Mutating a nanobody against an Elizabethkingia anophelis heme-degrading domain-containing protein

Target sequence: MEIINLEQFNNRIAFEIGTKVIDLAKSRNQYIAIEIIRLNHTVFLYVDDTLSMDKNNWLRRKSNVSKQFGRSSLSVKNSLLNSNTTLYEKYGLNENDYTAKGGSIPIFVKEAGMVALITVSGLQDEEDHNIIIEALENYLK

Starting nanobody: QVQLVESGGGLVQAGGSLRLSCAASGSTSNILEMGWYRQAPGKQRELVAAIFFSGSIYYADSVKGRFTLSRDNAKNTVYLQMNSLKPEDTAVYYCNVWVDVDYWGQGTQVTVSS

Predicted starting complex, target first:
Amino acid sequence: MEIINLEQFNNRIAFEIGTKVIDLAKSRNQYIAIEIIRLNHTVFLYVDDTLSMDKNNWLRRKSNVSKQFGRSSLSVKNSLLNSNTTLYEKYGLNENDYTAKGGSIPIFVKEAGMVALITVSGLQDEEDHNIIIEALENYLK
Amino acid sequence: QVQLVESGGGLVQAGGSLRLSCAASGSTSNILEMGWYRQAPGKQRELVAAIFFSGSIYYADSVKGRFTLSRDNAKNTVYLQMNSLKPEDTAVYYCNVWVDVDYWGQGTQVTVSS
Repeated sequence: MEIINLEQFNNRIAFEIGTKVIDLAKSRNQYIAIEIIRLNHTVFLYVDDTLSMDKNNWLRRKSNVSKQFGRSSLSVKNSLLNSNTTLYEKYGLNENDYTAKGGSIPIFVKEAGMVALITVSGLQDEEDHNIIIEALENYLK
Repeated sequence: QVQLVESGGGLVQAGGSLRLSCAASGSTSNILEMGWYRQAPGKQRELVAAIFFSGSIYYADSVKGRFTLSRDNAKNTVYLQMNSLKPEDTAVYYCNVWVDVDYWGQGTQVTVSS
């Protein structure tokens, strides 16, 4: 999944989706950090007690990629692999601020475009990406 | 598949201006970046300017302050306004779109005479 399409988005929806991701992680004995940002500010943040966001800034570095390109950070990673390059080599985008690893997905609403970014860290990058999708599928049932 | 249609090249005296345009069509919903590269004789193709989905813009140091990249989102078209042109800007300019791979236009010659 390269993007999330929703009928609407607001802070209550962010709380509900974020909580579903946390609950799914708990059910699997997984420890995650999750952030949902509305372009300019955070509207949901949870960091498991066993994790530290400040150590590597994984949430910010992943969300900067999905924000920059309007696609999931996993999709950007795959495009870089297909092109046999890195964000630094291609565009001078520093790894201190950008990491093309799975776990960040932009949220779109029809006629509004990209409205938010949802980002998970703490698992393998494909798992960080997939837990968002799985929680969202359960949420939309 | 993405198709690119370029226009706007030509011959101009040093200090002059040109405006390049590139319209993208086809499978454009997955575009990660649009921009311009150039290749002077005997040199490798180099990135000149790029606009990302975010709207942020990269410029090569050699063109900062002289070139301006802009985008018309409705037309999937980018424009490169080239001011204060120098003989060193002489090159074939290629429109580029990055999706899963890079797509290239046919190139347009820009020649800056002294």

The site on this heme-degrading domain-containing protein combined helix residues, including Q68, F69, K90 and Y91, with loop residues G70 and R71 and strand residues F108 and M114. The nanobody met it with all three CDR loops and framework residue L47. Numbering is sequential along each chain and follows no antibody scheme.

Each mutant was built from, and compared with, the best design so far, called the parent sequence. All structures and changes in binding described here were computed, not measured.

1. L32V, F52P and F53L together gave a large predicted loss. In the parent, L32 in CDR1 lay against the target's F69 and R71, while the two CDR2 phenylalanines covered a stretch including F69, Y91, F108 and M114. The mutant could not be placed reliably. Losing both rings, with a proline constraining the backbone, may have undone the fit.

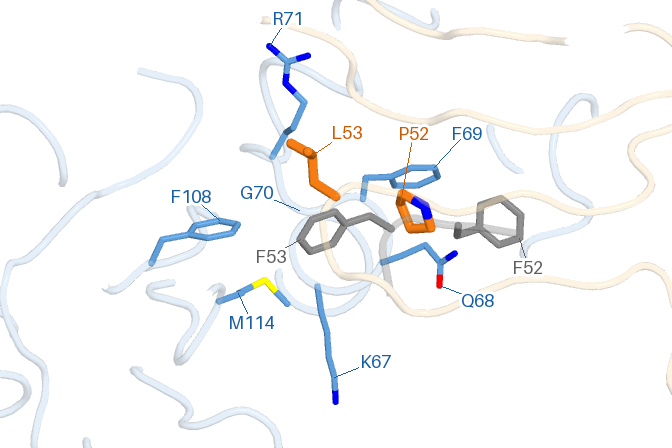
Nanobody mutations F53L and F52P near target Q68, F69 and F108, with old side chains in gray, new ones in orange and target residues in blue. In every panel, a dashed line is a polar contact in that particular model; the description keeps to bonds found in a majority of the models.

2. The mutant carrying F52L and D100W was inferior by the score. L52 kept the phenylalanine's target partners, Q68, F69 and Y91. In CDR3, D100 had only grazed the target, whereas W100 rested on its E2, I3 and R71. The nanobody shifted, gaining packing on target K90 but losing L32's contact with F69 and the hydrogen bonds from S29 and N30 to R71. The new contacts apparently did not repay those losses.

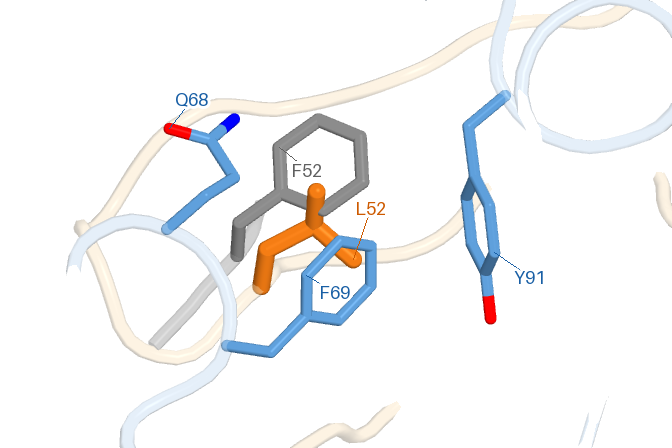
F52L beside target Q68, F69 and Y91.

3. Combining F52K, F53S and W98Y produced a large predicted loss, with no dependable pose. All three original rings had touched target F69. Lysine and serine are poor substitutes for broad nonpolar faces, which suggests trouble in CDR2, although the effect of W98Y could not be separated.

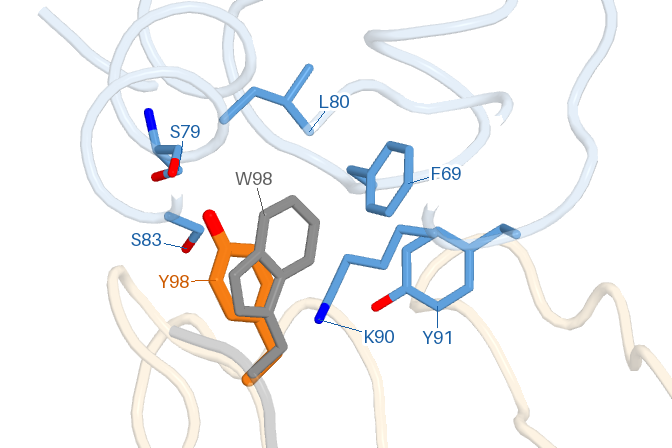
W98Y with target F69, S79, L80, K90 and Y91.

4. With L32Y and W98Y, the design was superior by the score. L32 had touched target F69 and R71, and Y32 now touched G70 and R71. W98 had spread across F69, S79, L80, K90 and Y91 and hydrogen-bonded to S83, whereas Y98 settled on R71. As the pose shifted, L47 reached target K90, while D102's salt bridge to K90 and the bonds from S29 and N30 to R71 disappeared. Aromatic rings pair well with arginine's flat, charged end, so two tyrosines around R71 may have outweighed the losses. Both mutations were carried forward.

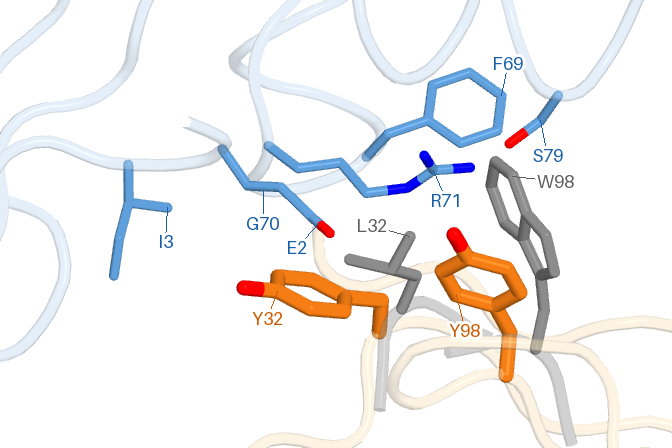
W98Y and L32Y around target F69, G70 and R71.

5. F53L, S56N and V99I brought a large predicted gain. F53 had contacted target F69, G70, F108 and M114, while L53 fitted against I3 and F108, a hydrophobic pair suited to leucine. S56 had hydrogen-bonded to target Q68, and the longer N56 packed on it and bonded to the backbone of K67 and Q68. Position 99 made no lasting contact either way. Nearby, Y32 traded target G70 for E2, and F52 let go of Q68. The CDR2 changes seemed the likelier cause, though neither was tested alone. All three joined the parent sequence.

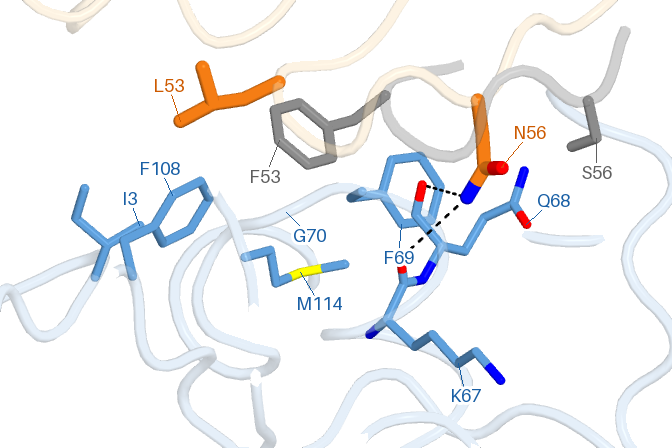
F53L and S56N with target I3, K67, Q68 and F108.

6. The E33T, S54R, I99F mutant was far inferior by the score. E33 had hydrogen-bonded to target Y91 and S54 to the backbone of Q68, while I99 had no regular partner. The new pose was uncertain, but threonine may have been too short for the first bond and arginine too bulky for the second.

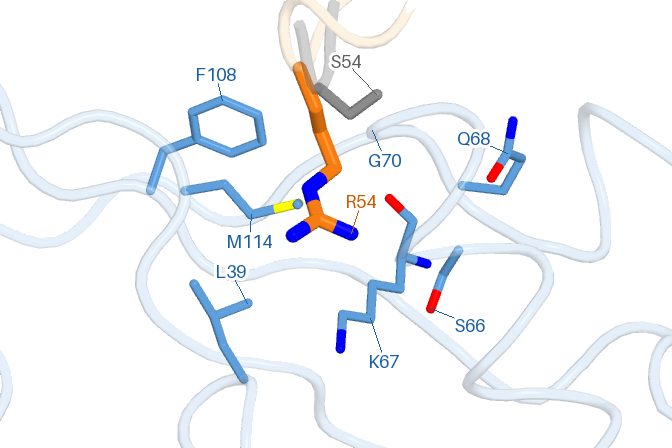
S54R near target K67, Q68, F108 and M114.

7. Pairing Y32K with S54T led to a large predicted loss and no convincing placement. Lysine replaced the ring lying on target E2 and R71, putting a positive charge near the arginine. Threonine retained the hydroxyl that serine offered to the backbone of Q68, but its extra methyl group may have crowded that approach.

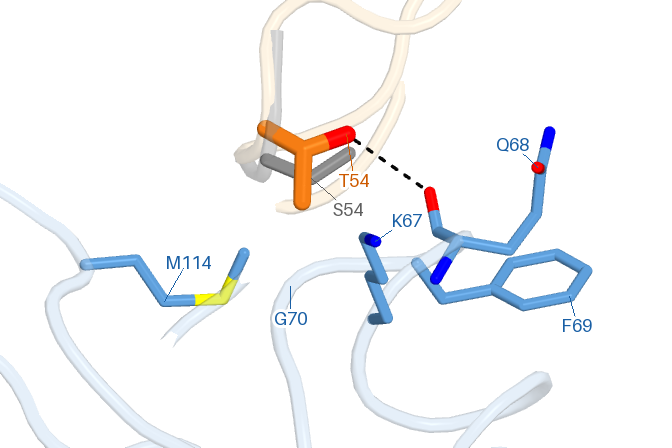
S54T beside target K67, Q68 and F69.

8. Y32E, F52D and N56V left the design far inferior by the score. They removed the rings lying on target R71, F69 and Y91, along with the amide that bonded to the backbone of K67 and Q68. No reliable complex emerged. Burying an aspartate between aromatic residues would probably be costly, and valine's side chain cannot form hydrogen bonds.

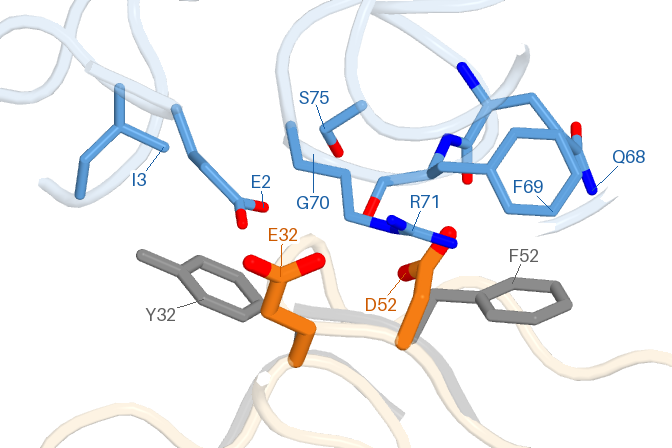
Y32E and F52D with target E2, F69 and R71.

9. For Y32I, F52Y and N56L, the result was a large predicted loss, and the pose was unresolved. Tyrosine added only a hydroxyl to the ring facing target F69 and Y91. However, the mutant also gave up Y32's ring on R71 and N56's bonds to the target backbone, so F52Y could not be judged separately.

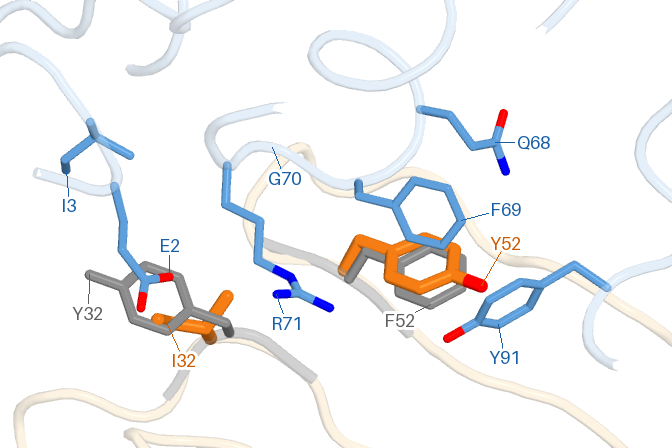
F52Y and Y32I near target F69, R71 and Y91.

10. A mutant with Y32K, F52I and S54E proved far inferior by the score and lacked a trustworthy pose. The rings that had met target R71, F69 and Y91 were gone. Glutamate at 54 also could not donate a hydrogen bond as serine can, which probably suited the backbone of target Q68 poorly.

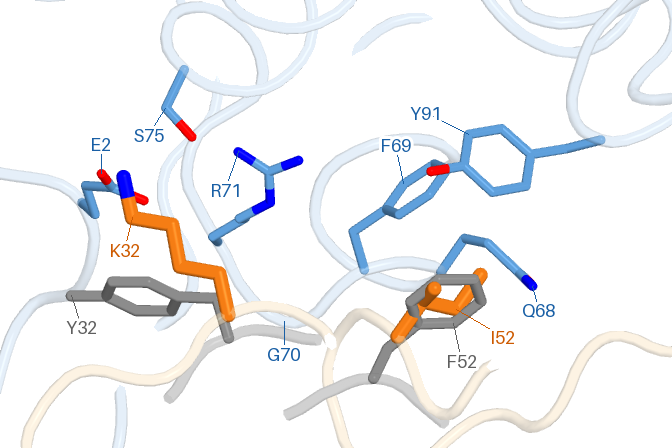
F52I and Y32K among target E2, F69, R71 and Y91.

11. Y32I and the reversion L53F caused a large predicted loss. Y32 had lain on target E2 and R71, and L53 on I3 and F108, but their replacements could not be located confidently. Phenylalanine had been accommodated at 53 in earlier parents, so the missing tyrosine, or the combination, may have mattered more.

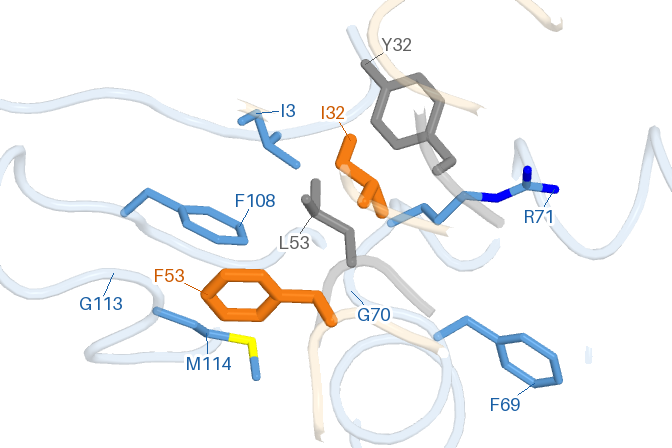
L53F and Y32I with target I3, R71 and F108.

12. Introducing E33V, S54F and Y98E made the nanobody far inferior by the score. Valine and phenylalanine removed the groups that hydrogen-bonded to target Y91 and Q68, and glutamate replaced the ring that by then touched R71 and S79. It might have paired with R71, but there was no credible pose to show this.

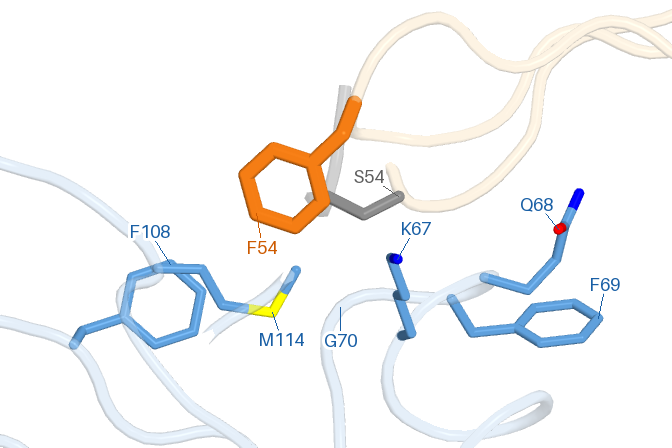
S54F near target Q68, F108 and M114.

13. Y32L, S54E and N56L ended in a large predicted loss, with the interface undefined. Leucine had been tolerated at 32 in the starting design. Suspicion therefore fell partly on 54 and 56, where both side chains that bonded to the target backbone around Q68 were replaced at once.

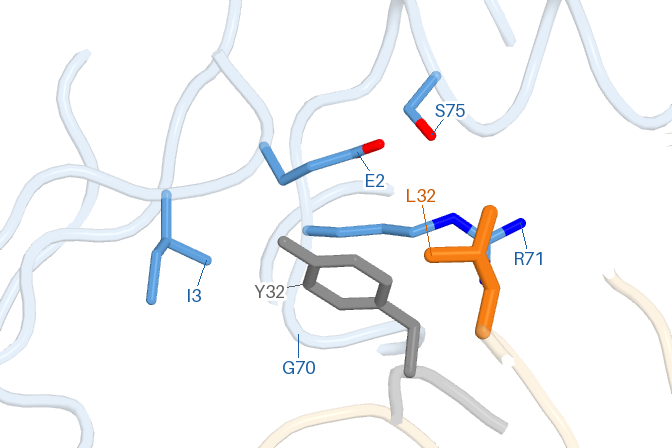
Y32L beside target E2, G70 and R71.

14. The Y58W and Y98D pair was inferior by the score. In CDR2, W58 kept the tyrosine's packing on target Y91 and added a hydrogen bond to its backbone. D98 exchanged packing on R71 and S79 for a salt bridge to R71. S54 gained a backbone bond to target F69, but framework Y37 lost its bond to K90, and N56 no longer leaned on Q68. Charge pairing at 98 may have been worth less than a ring, though the bulkier W58 could also have been responsible.

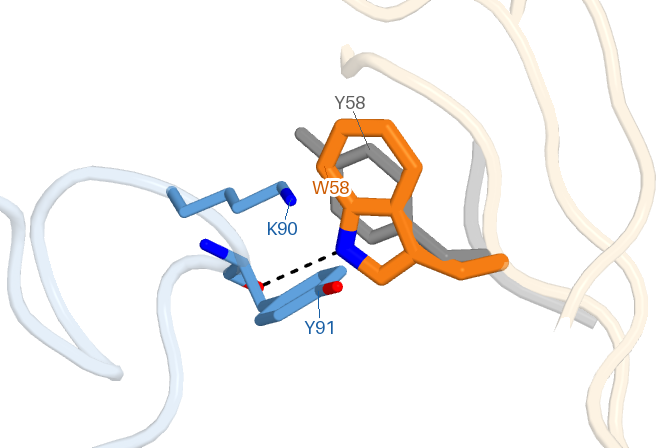
Y58W next to target K90 and Y91.

15. L53E, N56L and Y98W yielded a large predicted loss and no settled pose. Glutamate brought a charge to where leucine had met the hydrophobic target residues I3 and F108, and L56 could not reproduce asparagine's hydrogen bonds. Tryptophan had fitted at 98 originally, but may have suited the shifted arrangement around target R71 less well.

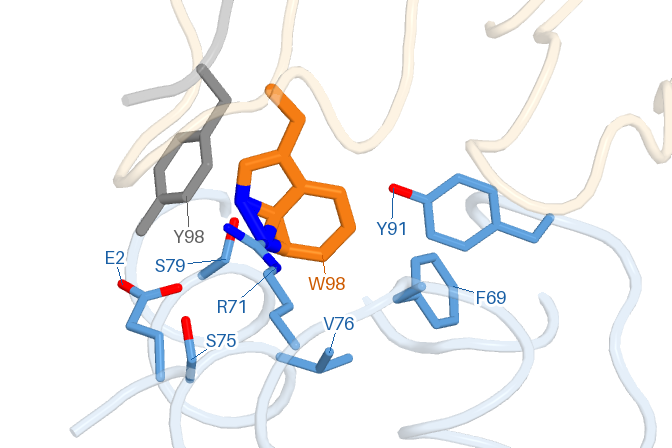
Y98W with target E2, F69, R71 and S79.

16. T28I, N30I and Y58H delivered a predicted gain. Like the tyrosine before it, H58 rested on target Y91, and it also hydrogen-bonded to the backbone of K90 and Y91. Neither CDR1 position had held a steady contact; I28 still had none, and I30 only brushed target I3. Elsewhere, E33 gained a salt bridge to target R71, and Y98 a hydrogen bond to E2. Histidine's compact, polar ring was a plausible contributor, but indirect help from the isoleucines could not be excluded. All three mutations were kept.

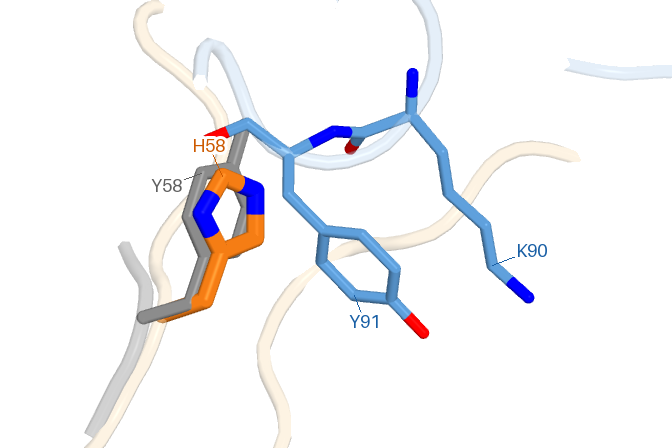
Y58H next to target K90 and Y91.

17. With Y32V and E33L, the mutant was far inferior by the score and could not be positioned with confidence. Y32 had covered target E2 and R71, while E33 linked R71 and Y91. Two aliphatic side chains offered no ring, charge or hydrogen bond in return, which probably explained the loss.

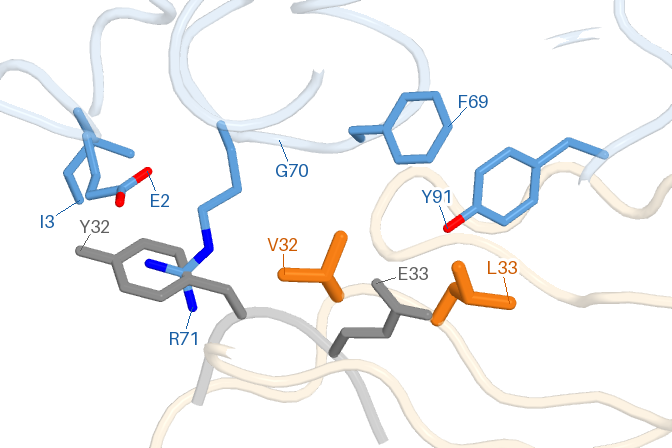
Y32V and E33L near target E2, R71 and Y91.

The best design overall was mutant 16, far superior to the start by the score. It carried T28I, N30I, L32Y, F53L, S56N, Y58H, W98Y and V99I.

Final nanobody: QVQLVESGGGLVQAGGSLRLSCAASGSISIIYEMGWYRQAPGKQRELVAAIFLSGNIHYADSVKGRFTLSRDNAKNTVYLQMNSLKPEDTAVYYCNVYIDVDYWGQGTQVTVSS

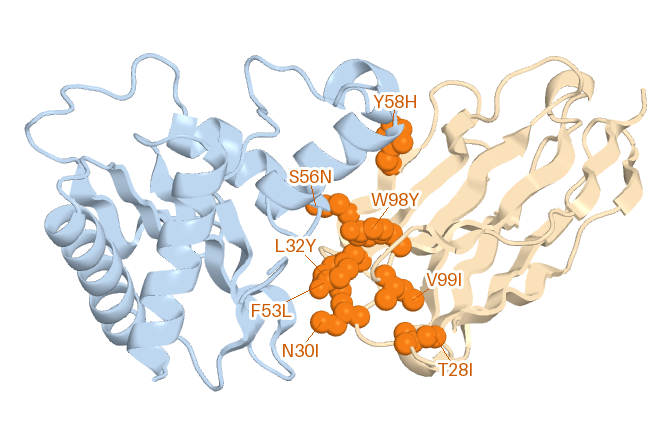
The final complex, with the target in pale blue, the nanobody in pale orange and side chains that differ from the start as orange spheres.

The predictions favored a binder that surrounded target R71 with tyrosines at 32 and 98 and a glutamate at 33, which also bonded to Y91. In CDR2, they favored phenylalanine at 52 against target F69 and Y91, and leucine at 53 against I3 and F108. Compact polar side chains suited the target's accessible backbone, with S54 and N56 at Q68 and H58 at K90 and Y91. The nanobody's framework residues Y37 and L47 supported that last patch.

The predictions disfavored combinations that removed the rings at 32 or 52, replaced E33, enlarged S54, made 56 hydrophobic, or put charge at 52, 53, 54 or 98. Because every mutant carried several mutations, each of these preferences remained an inference about the individual position.